# A minibinder on the surface of an SRPBCC family protein

The surface covered here belongs to an SRPBCC family protein from Pseudomonadota. It comprises one face of a helix near the end of the chain, together with neighbouring loops and a short helical segment. The binder is a 92-residue miniprotein that begins without a reliably modelled position on this target.

Target sequence: MIDPHCHSSSIMVERPAAVAFELMSDGLKQGQWAWGSLNRTELEPGLFCGTSTFTGKQTFVRLNVDRPRFQVDYEVGPAKDAMQFRNMSRVIPGELLRMGPDKCVVTLLTWRLETQTDAEWIQFGTIHEAEMFLIKGILERA

Starting binder: MKDLYEAFLKIVKDLVEDYPDKLKKLLFGFDEETAKFIATRKKDGKITEYRFDLYYDEEKEEYILTDSNNPEPDSYEESLKFIIEILEEDDD

Structure prediction before any mutation:
Amino acid sequence: MIDPHCHSSSIMVERPAAVAFELMSDGLKQGQWAWGSLNRTELEPGLFCGTSTFTGKQTFVRLNVDRPRFQVDYEVGPAKDAMQFRNMSRVIPGELLRMGPDKCVVTLLTWRLETQTDAEWIQFGTIHEAEMFLIKGILERA
Amino acid sequence: MKDLYEAFLKIVKDLVEDYPDKLKKLLFGFDEETAKFIATRKKDGKITEYRFDLYYDEEKEEYILTDSNNPEPDSYEESLKFIIEILEEDDD
């Protein structure tokens, strides 16, 4: 059953979970794999600003990092005072999945905005699937 | 529209296999019936933006990737080759 309010993408990465998490939890490095926000700068601890590849406009991102769970919650918006929870990433160590310590699974979740049309939502999900391949490629070549 | 997205993902997957650390030079986007790839070349103090369109050609019944600024009859493979060439260059 597909939930029309959430899109999830997952990929197995042949690196330890801690290595994958360092990429996912670094707001500046997020610009290496996230097409929705490029050329990032850090405005204050945990708050970043970049340029949307889709609109050409500023995008603000706040990372809320939970290292024990390898989880990052992302707030996103067009301004510092107009951000909302949009995305979550979770890294599951391969040990927990009987895949061994040199593998992990990276999952990225995103939630649909009420303002997105069906076409925009499908496009958004497709970009997130493309990002999974990029995340894997970056991590396995490093 | 689903077929367009599948063609787009195939290109991204192919590029990631060879050039994951350089894909930040490449921007992606969509219009209604096309996907766009934008490669920025930084060479000799000059910044040049190259645009490629991925779209379905109904006469050929296949997806075409073509240089928007120079739509010569060169193939999908020639466009991909040029994107790869830009990705392989060091920024100066």

All structures and binding effects described here are computed, and only experiments could confirm them. Each candidate is built from, and compared with, the best design so far, called the working design. Mutated residues always belong to the binder.

## The loop after the first helix

The first candidate changes Tyr19 to Asn, in a loop whose contacts cannot be assigned while the binder's placement is uncertain. It ranks better and becomes the working design. Asn19 has no persistent contact with the target, so any benefit is probably indirect.

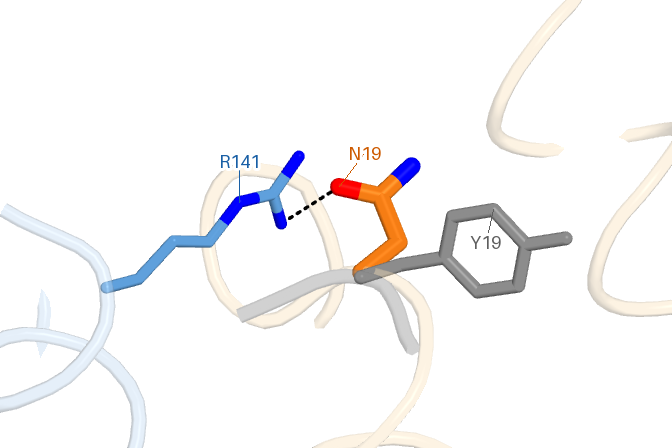
Tyr19 to Asn near target Arg141, with the old side chain gray, the new one orange and the target's residues blue. Throughout, dashed lines are the polar contacts of just the one model drawn; the text goes by what most predictions agree on, which may be fewer bonds.

## The first helix and first strand

Leu9, in the first helix, rests against target Thr126, Glu129, Ala130 and Phe133. Changing Leu9 to Phe brings a large predicted loss. The binder no longer has a dependable placement, perhaps because the rigid ring is too bulky here.

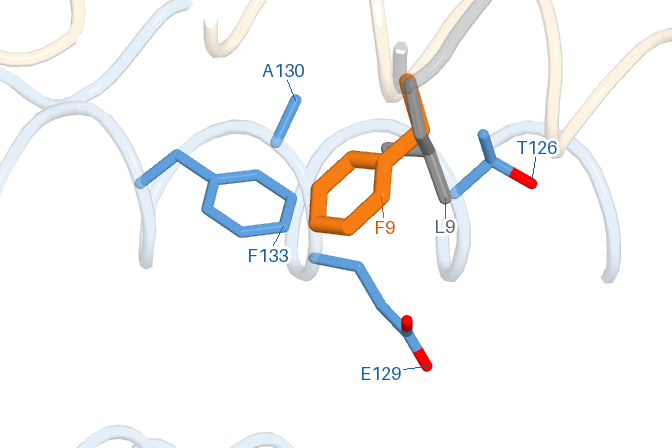
Leu9 to Phe, overlaid on the earlier pose, with target Thr126, Glu129, Ala130 and Phe133.

The next candidate changes Leu9 to Ala against the same patch. It ranks far worse, again without a clear binding mode. A methyl group probably leaves too much space unfilled, which suggests that this site needs a medium-sized hydrophobic side chain.

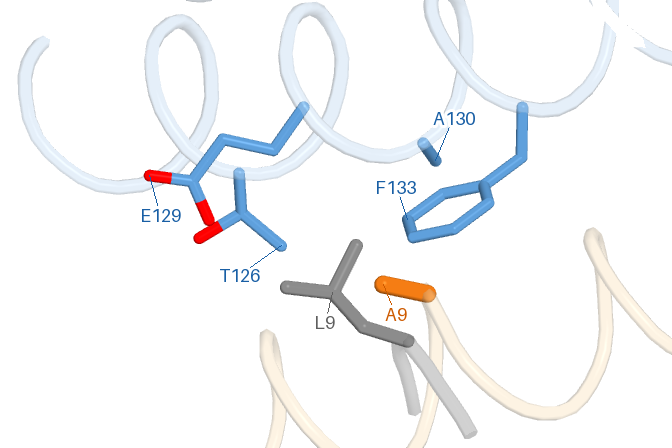
Leu9 to Ala beside target Thr126, Glu129, Ala130 and Phe133.

In the first strand, Phe28 lies against target Trp35. With Phe28 to Ser, predicted binding is sharply reduced and the placement becomes uncertain. A small hydroxyl-bearing side chain is probably a poor substitute for the broad nonpolar surface that meets the tryptophan.

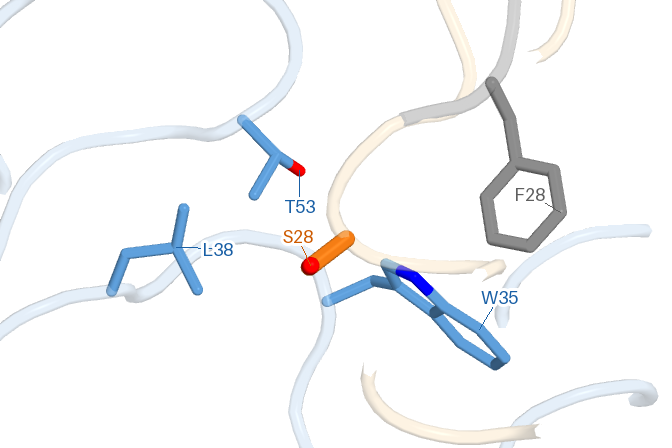
Phe28 to Ser, overlaid on the earlier pose, with target Trp35, Leu38 and Thr53.

Asp18 to Lys reverses the charge of a first-helix residue that makes no lasting contact with the target. The predicted gain is large, and the mutation is kept. Lys18 also stays clear of the target, but binder Leu23 trades its packing against target Trp35 for a backbone hydrogen bond to it. The new charge may help settle the adjoining loop, although the contacts do not establish this.

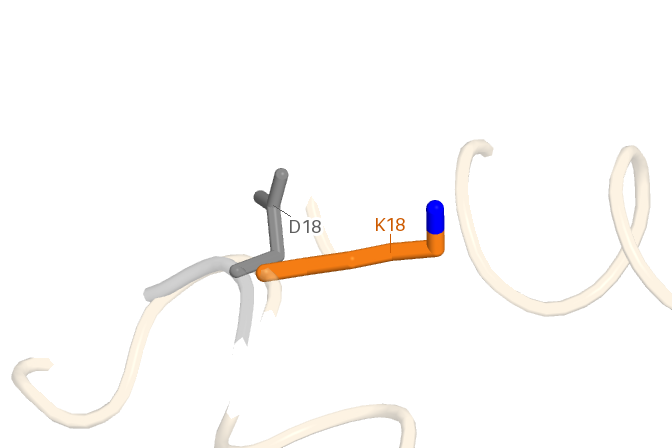
Asp18 to Lys, with no target residue near enough to draw.

## Around target Trp35 and the long helix

One candidate combines Val12 to Thr with Leu26 to Met. Val12 touches target Trp35 and Ala130, while the backbone of Leu26 hydrogen-bonds to Trp35. The pair ranks far worse. Thr12 retains only Ala130, Met26 makes no stable contact, and binder Leu23 reverts from hydrogen bonding to packing. A weakened hold on Trp35 is the likely cause, though neither mutation can be singled out.

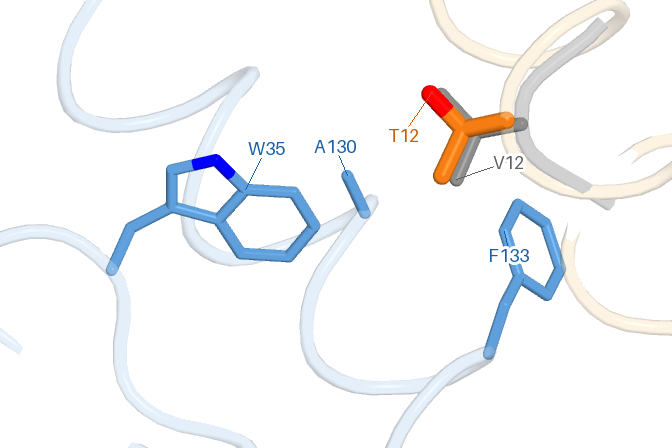
Val12 to Thr beside target Trp35, Ala130 and Phe133.

Leu9 to Tyr comes together with Asp21 to Tyr. Leu9 occupies its patch on the target helix, and Asp21 forms a salt bridge with target Arg141. Predicted binding is greatly reduced, and no reliable pose remains. A ring at position 9 is already suspect, so the cost of removing the salt bridge cannot be judged separately.

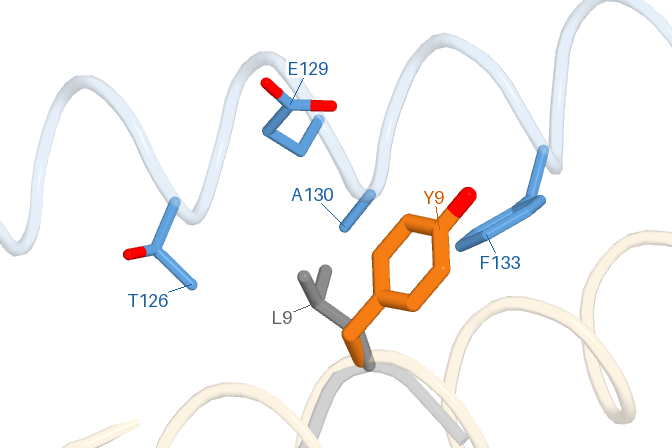
Leu9 to Tyr, overlaid on the earlier pose, with target Thr126, Glu129, Ala130 and Phe133.

Phe30 to Leu alters a strand residue that leans on target Gln123. This is predicted to be harmful. Leu30 still touches Gln123, adds a backbone hydrogen bond to it and reaches Thr126, while binder Glu32 meets target Ala119. However, binder Leu23 loses its hydrogen bond to Trp35, so a shift in the binder may cost more than the new contacts supply.

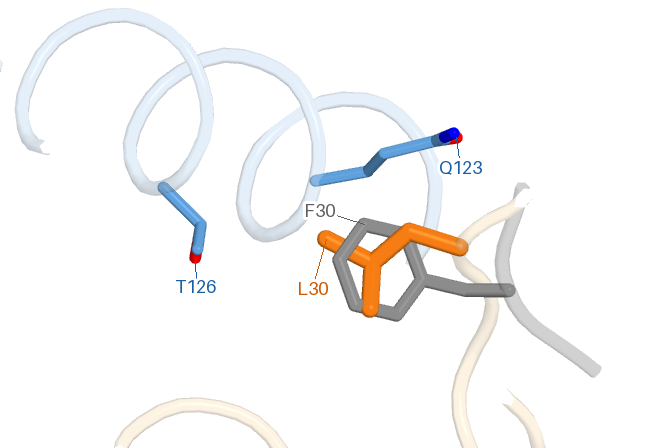
Phe30 to Leu beside target Gln123 and Thr126.

The next pair is Lys13 to Leu and Phe28 to Lys. Lys13 lies along target Phe133, and Phe28 now touches both Trp35 and Ile127 of the target. A large predicted loss follows, with the binder's position unresolved. Losing the ring at position 28 could suffice, as the serine result suggests, so the effect of Leu13 stays unknown.

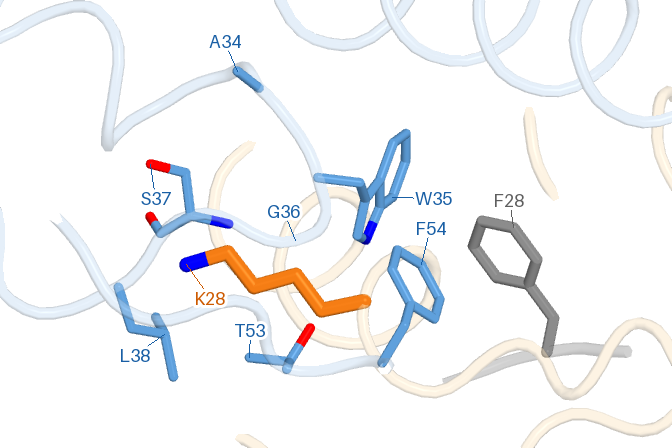
Phe28 to Lys, overlaid on the earlier pose, with target residues including Trp35, Leu38, Thr53 and Phe54.

Val12 to Leu enlarges the side chain that meets target Trp35 and Ala130. The candidate ranks far worse and cannot be placed with confidence. Leucine branches farther from the backbone than valine, which may put its bulk where there is little room.

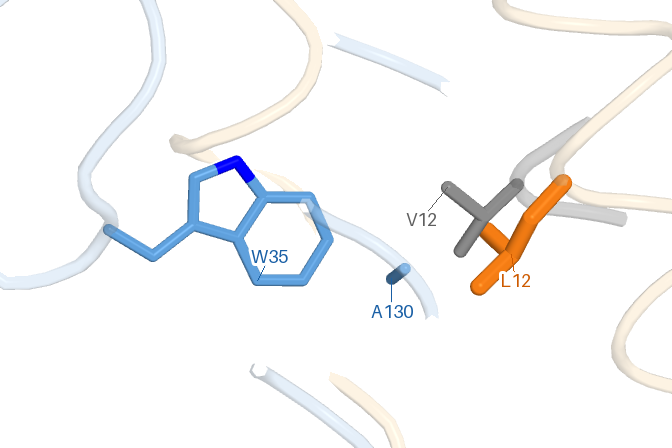
Val12 to Leu beside target Trp35 and Ala130.

Another candidate joins Val16 to Ala with Lys24 to Tyr. Val16 contacts target Phe133 and Leu134. Lys24 lies against target Gly31, Gln32 and Leu38, and hydrogen-bonds to the Gly31 backbone. Predicted binding is improved, and both mutations enter the working design. Ala16 keeps Phe133, which binder Val12 now also reaches. Tyr24 gives up Gly31, retains Gln32 and Leu38, and makes a backbone hydrogen bond to Trp35. Closer helix packing or firmer loop anchoring could be responsible, but the two mutations are not tested apart.

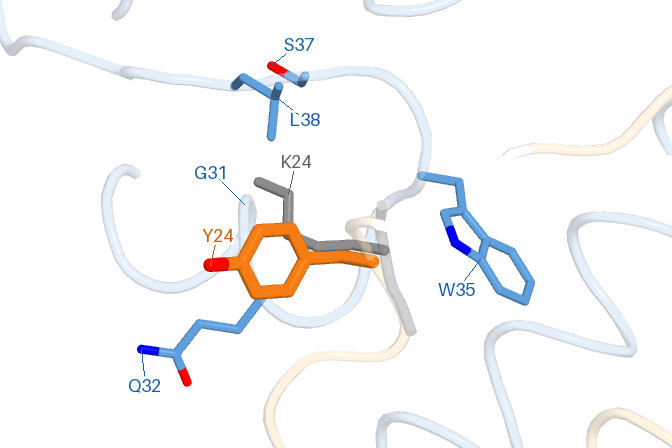
Lys24 to Tyr among target Gly31, Gln32, Trp35, Ser37 and Leu38.

## Along the first helix and into its loop

Glu6 to Asp shortens a helix residue with no consistent target contact. Predicted binding is essentially unchanged, and the working design keeps Glu6. Asp6 is equally uninvolved and carries the same charge, which probably explains the tolerance.

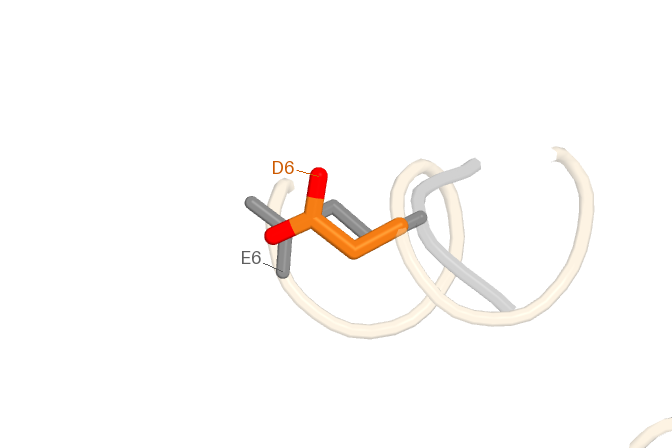
Glu6 to Asp, with no target residue within drawing range.

Pro20 sits in the loop against target Gly137 and Ile138. Pro20 to Gln is predicted to be very harmful. Gln20 touches Gly137 and Arg141 but misses Ile138. Elsewhere, binder Phe8 gains target Trp35 and binder Leu9 loses target Phe133. Proline's compact ring probably both shapes the loop and fits the flat spot at the glycine.

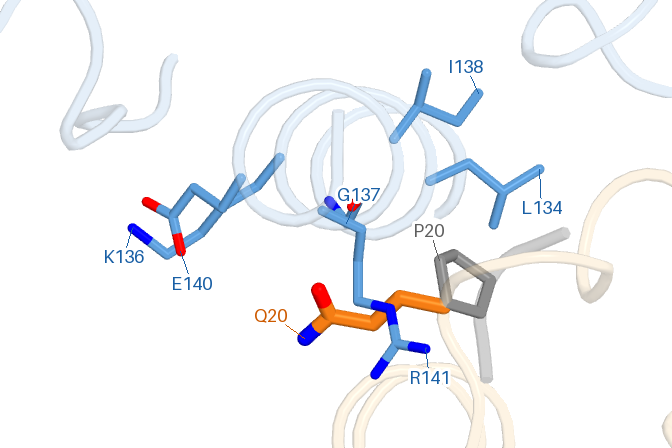
Pro20 to Gln near target Leu134, Gly137, Ile138 and Arg141.

Ala16 to Trp places the largest side chain where a methyl group meets target Phe133. Predicted binding is strongly reduced, and no convincing pose emerges. Since both valine and alanine are accommodated, the gap between the helices likely admits only small residues.

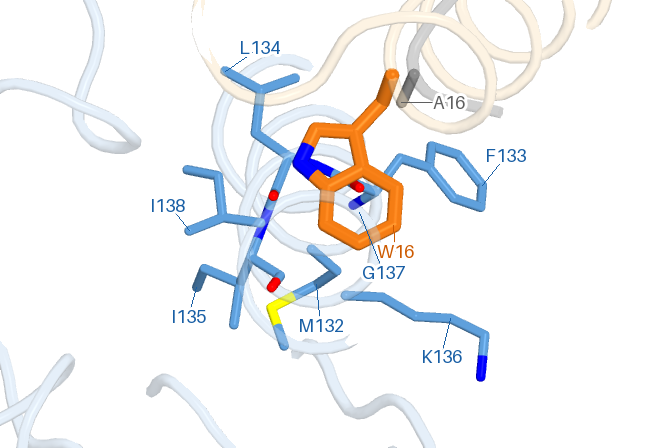
Ala16 to Trp, overlaid on the earlier pose, with target Met132 through Ile138.

Leu9 to Phe is tried on the updated working design, where the leucine still meets target Thr126, Glu129, Ala130 and Phe133. It again ranks far worse, with no settled placement. The intervening mutations apparently make no room for a ring.

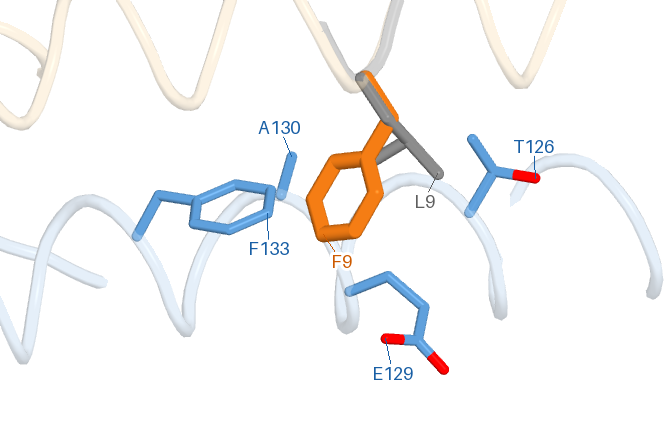
Leu9 to Phe, overlaid on the preceding design's pose, with target Thr126, Glu129, Ala130 and Phe133.

Pro20 to Tyr offers an aromatic ring in place of proline's contact with target Gly137 and Ile138. The result is a large predicted loss. Like glutamine, tyrosine reaches Gly137 and Arg141 but loses Ile138, supporting the inference that proline's shape matters.

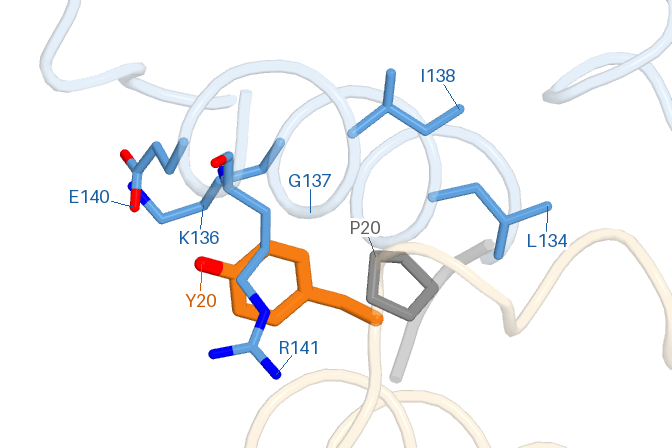
Pro20 to Tyr near target Leu134, Gly137, Ile138 and Arg141.

Val12 to Ile extends a residue that now touches target Trp35, Ala130 and Phe133. The mutation is predicted to be harmless but brings no clear gain, so valine stays. Ile12 keeps Trp35 and Ala130, though not Phe133. Branching next to the backbone, which leucine lacks, seems to suit this site; threonine shares that shape but is polar.

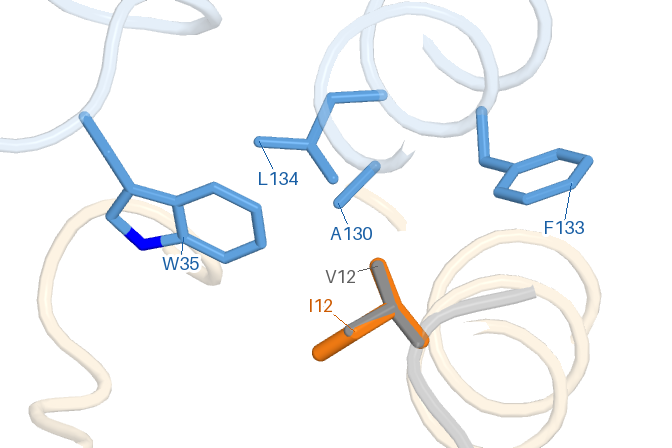
Val12 to Ile beside target Trp35, Ala130, Phe133 and Leu134.

## The whole interface

The best design carries Val16 to Ala, Asp18 to Lys, Tyr19 to Asn and Lys24 to Tyr. It ranks far better than the start and has a confidently predicted interface.

Final binder: MKDLYEAFLKIVKDLAEKNPDKLYKLLFGFDEETAKFIATRKKDGKITEYRFDLYYDEEKEEYILTDSNNPEPDSYEESLKFIIEILEEDDD

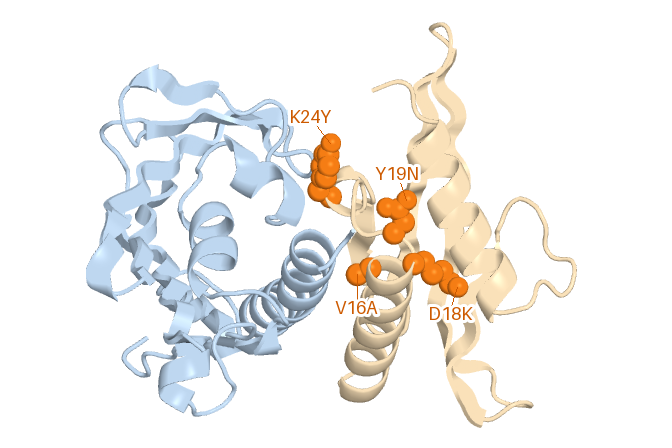
The final complex, with the target pale blue, the binder pale orange and side chains that differ from the start as orange spheres.

The predictions favor a binder helix fitted closely to the target face from Ile122 to Phe133. Binder Tyr5, Phe8, Leu9, Val12, Lys13 and Ala16 line this contact, with Tyr5 hydrogen-bonding to target Gln123. Position 9 prefers leucine, position 12 valine or isoleucine, and position 16 a small side chain.

In the loop, the models favor Pro20 against target Gly137 and Ile138, and show Asp21 paired with target Arg141. Target Trp35 is the other focus: it makes backbone hydrogen bonds with binder Leu23, Tyr24 and Leu26, and is covered by binder Phe28, which also reaches target Phe54 and Ile127. Phenylalanine is preferred there and at binder position 30, beside target Gln123. Lys18 and Asn19 are favored despite making no steady contact.

The predictions argue against rings or alanine at position 9, leucine at 12, great bulk at 16, replacing Pro20, polar residues at 28, and changes that loosen the loop's hydrogen bonds to target Trp35.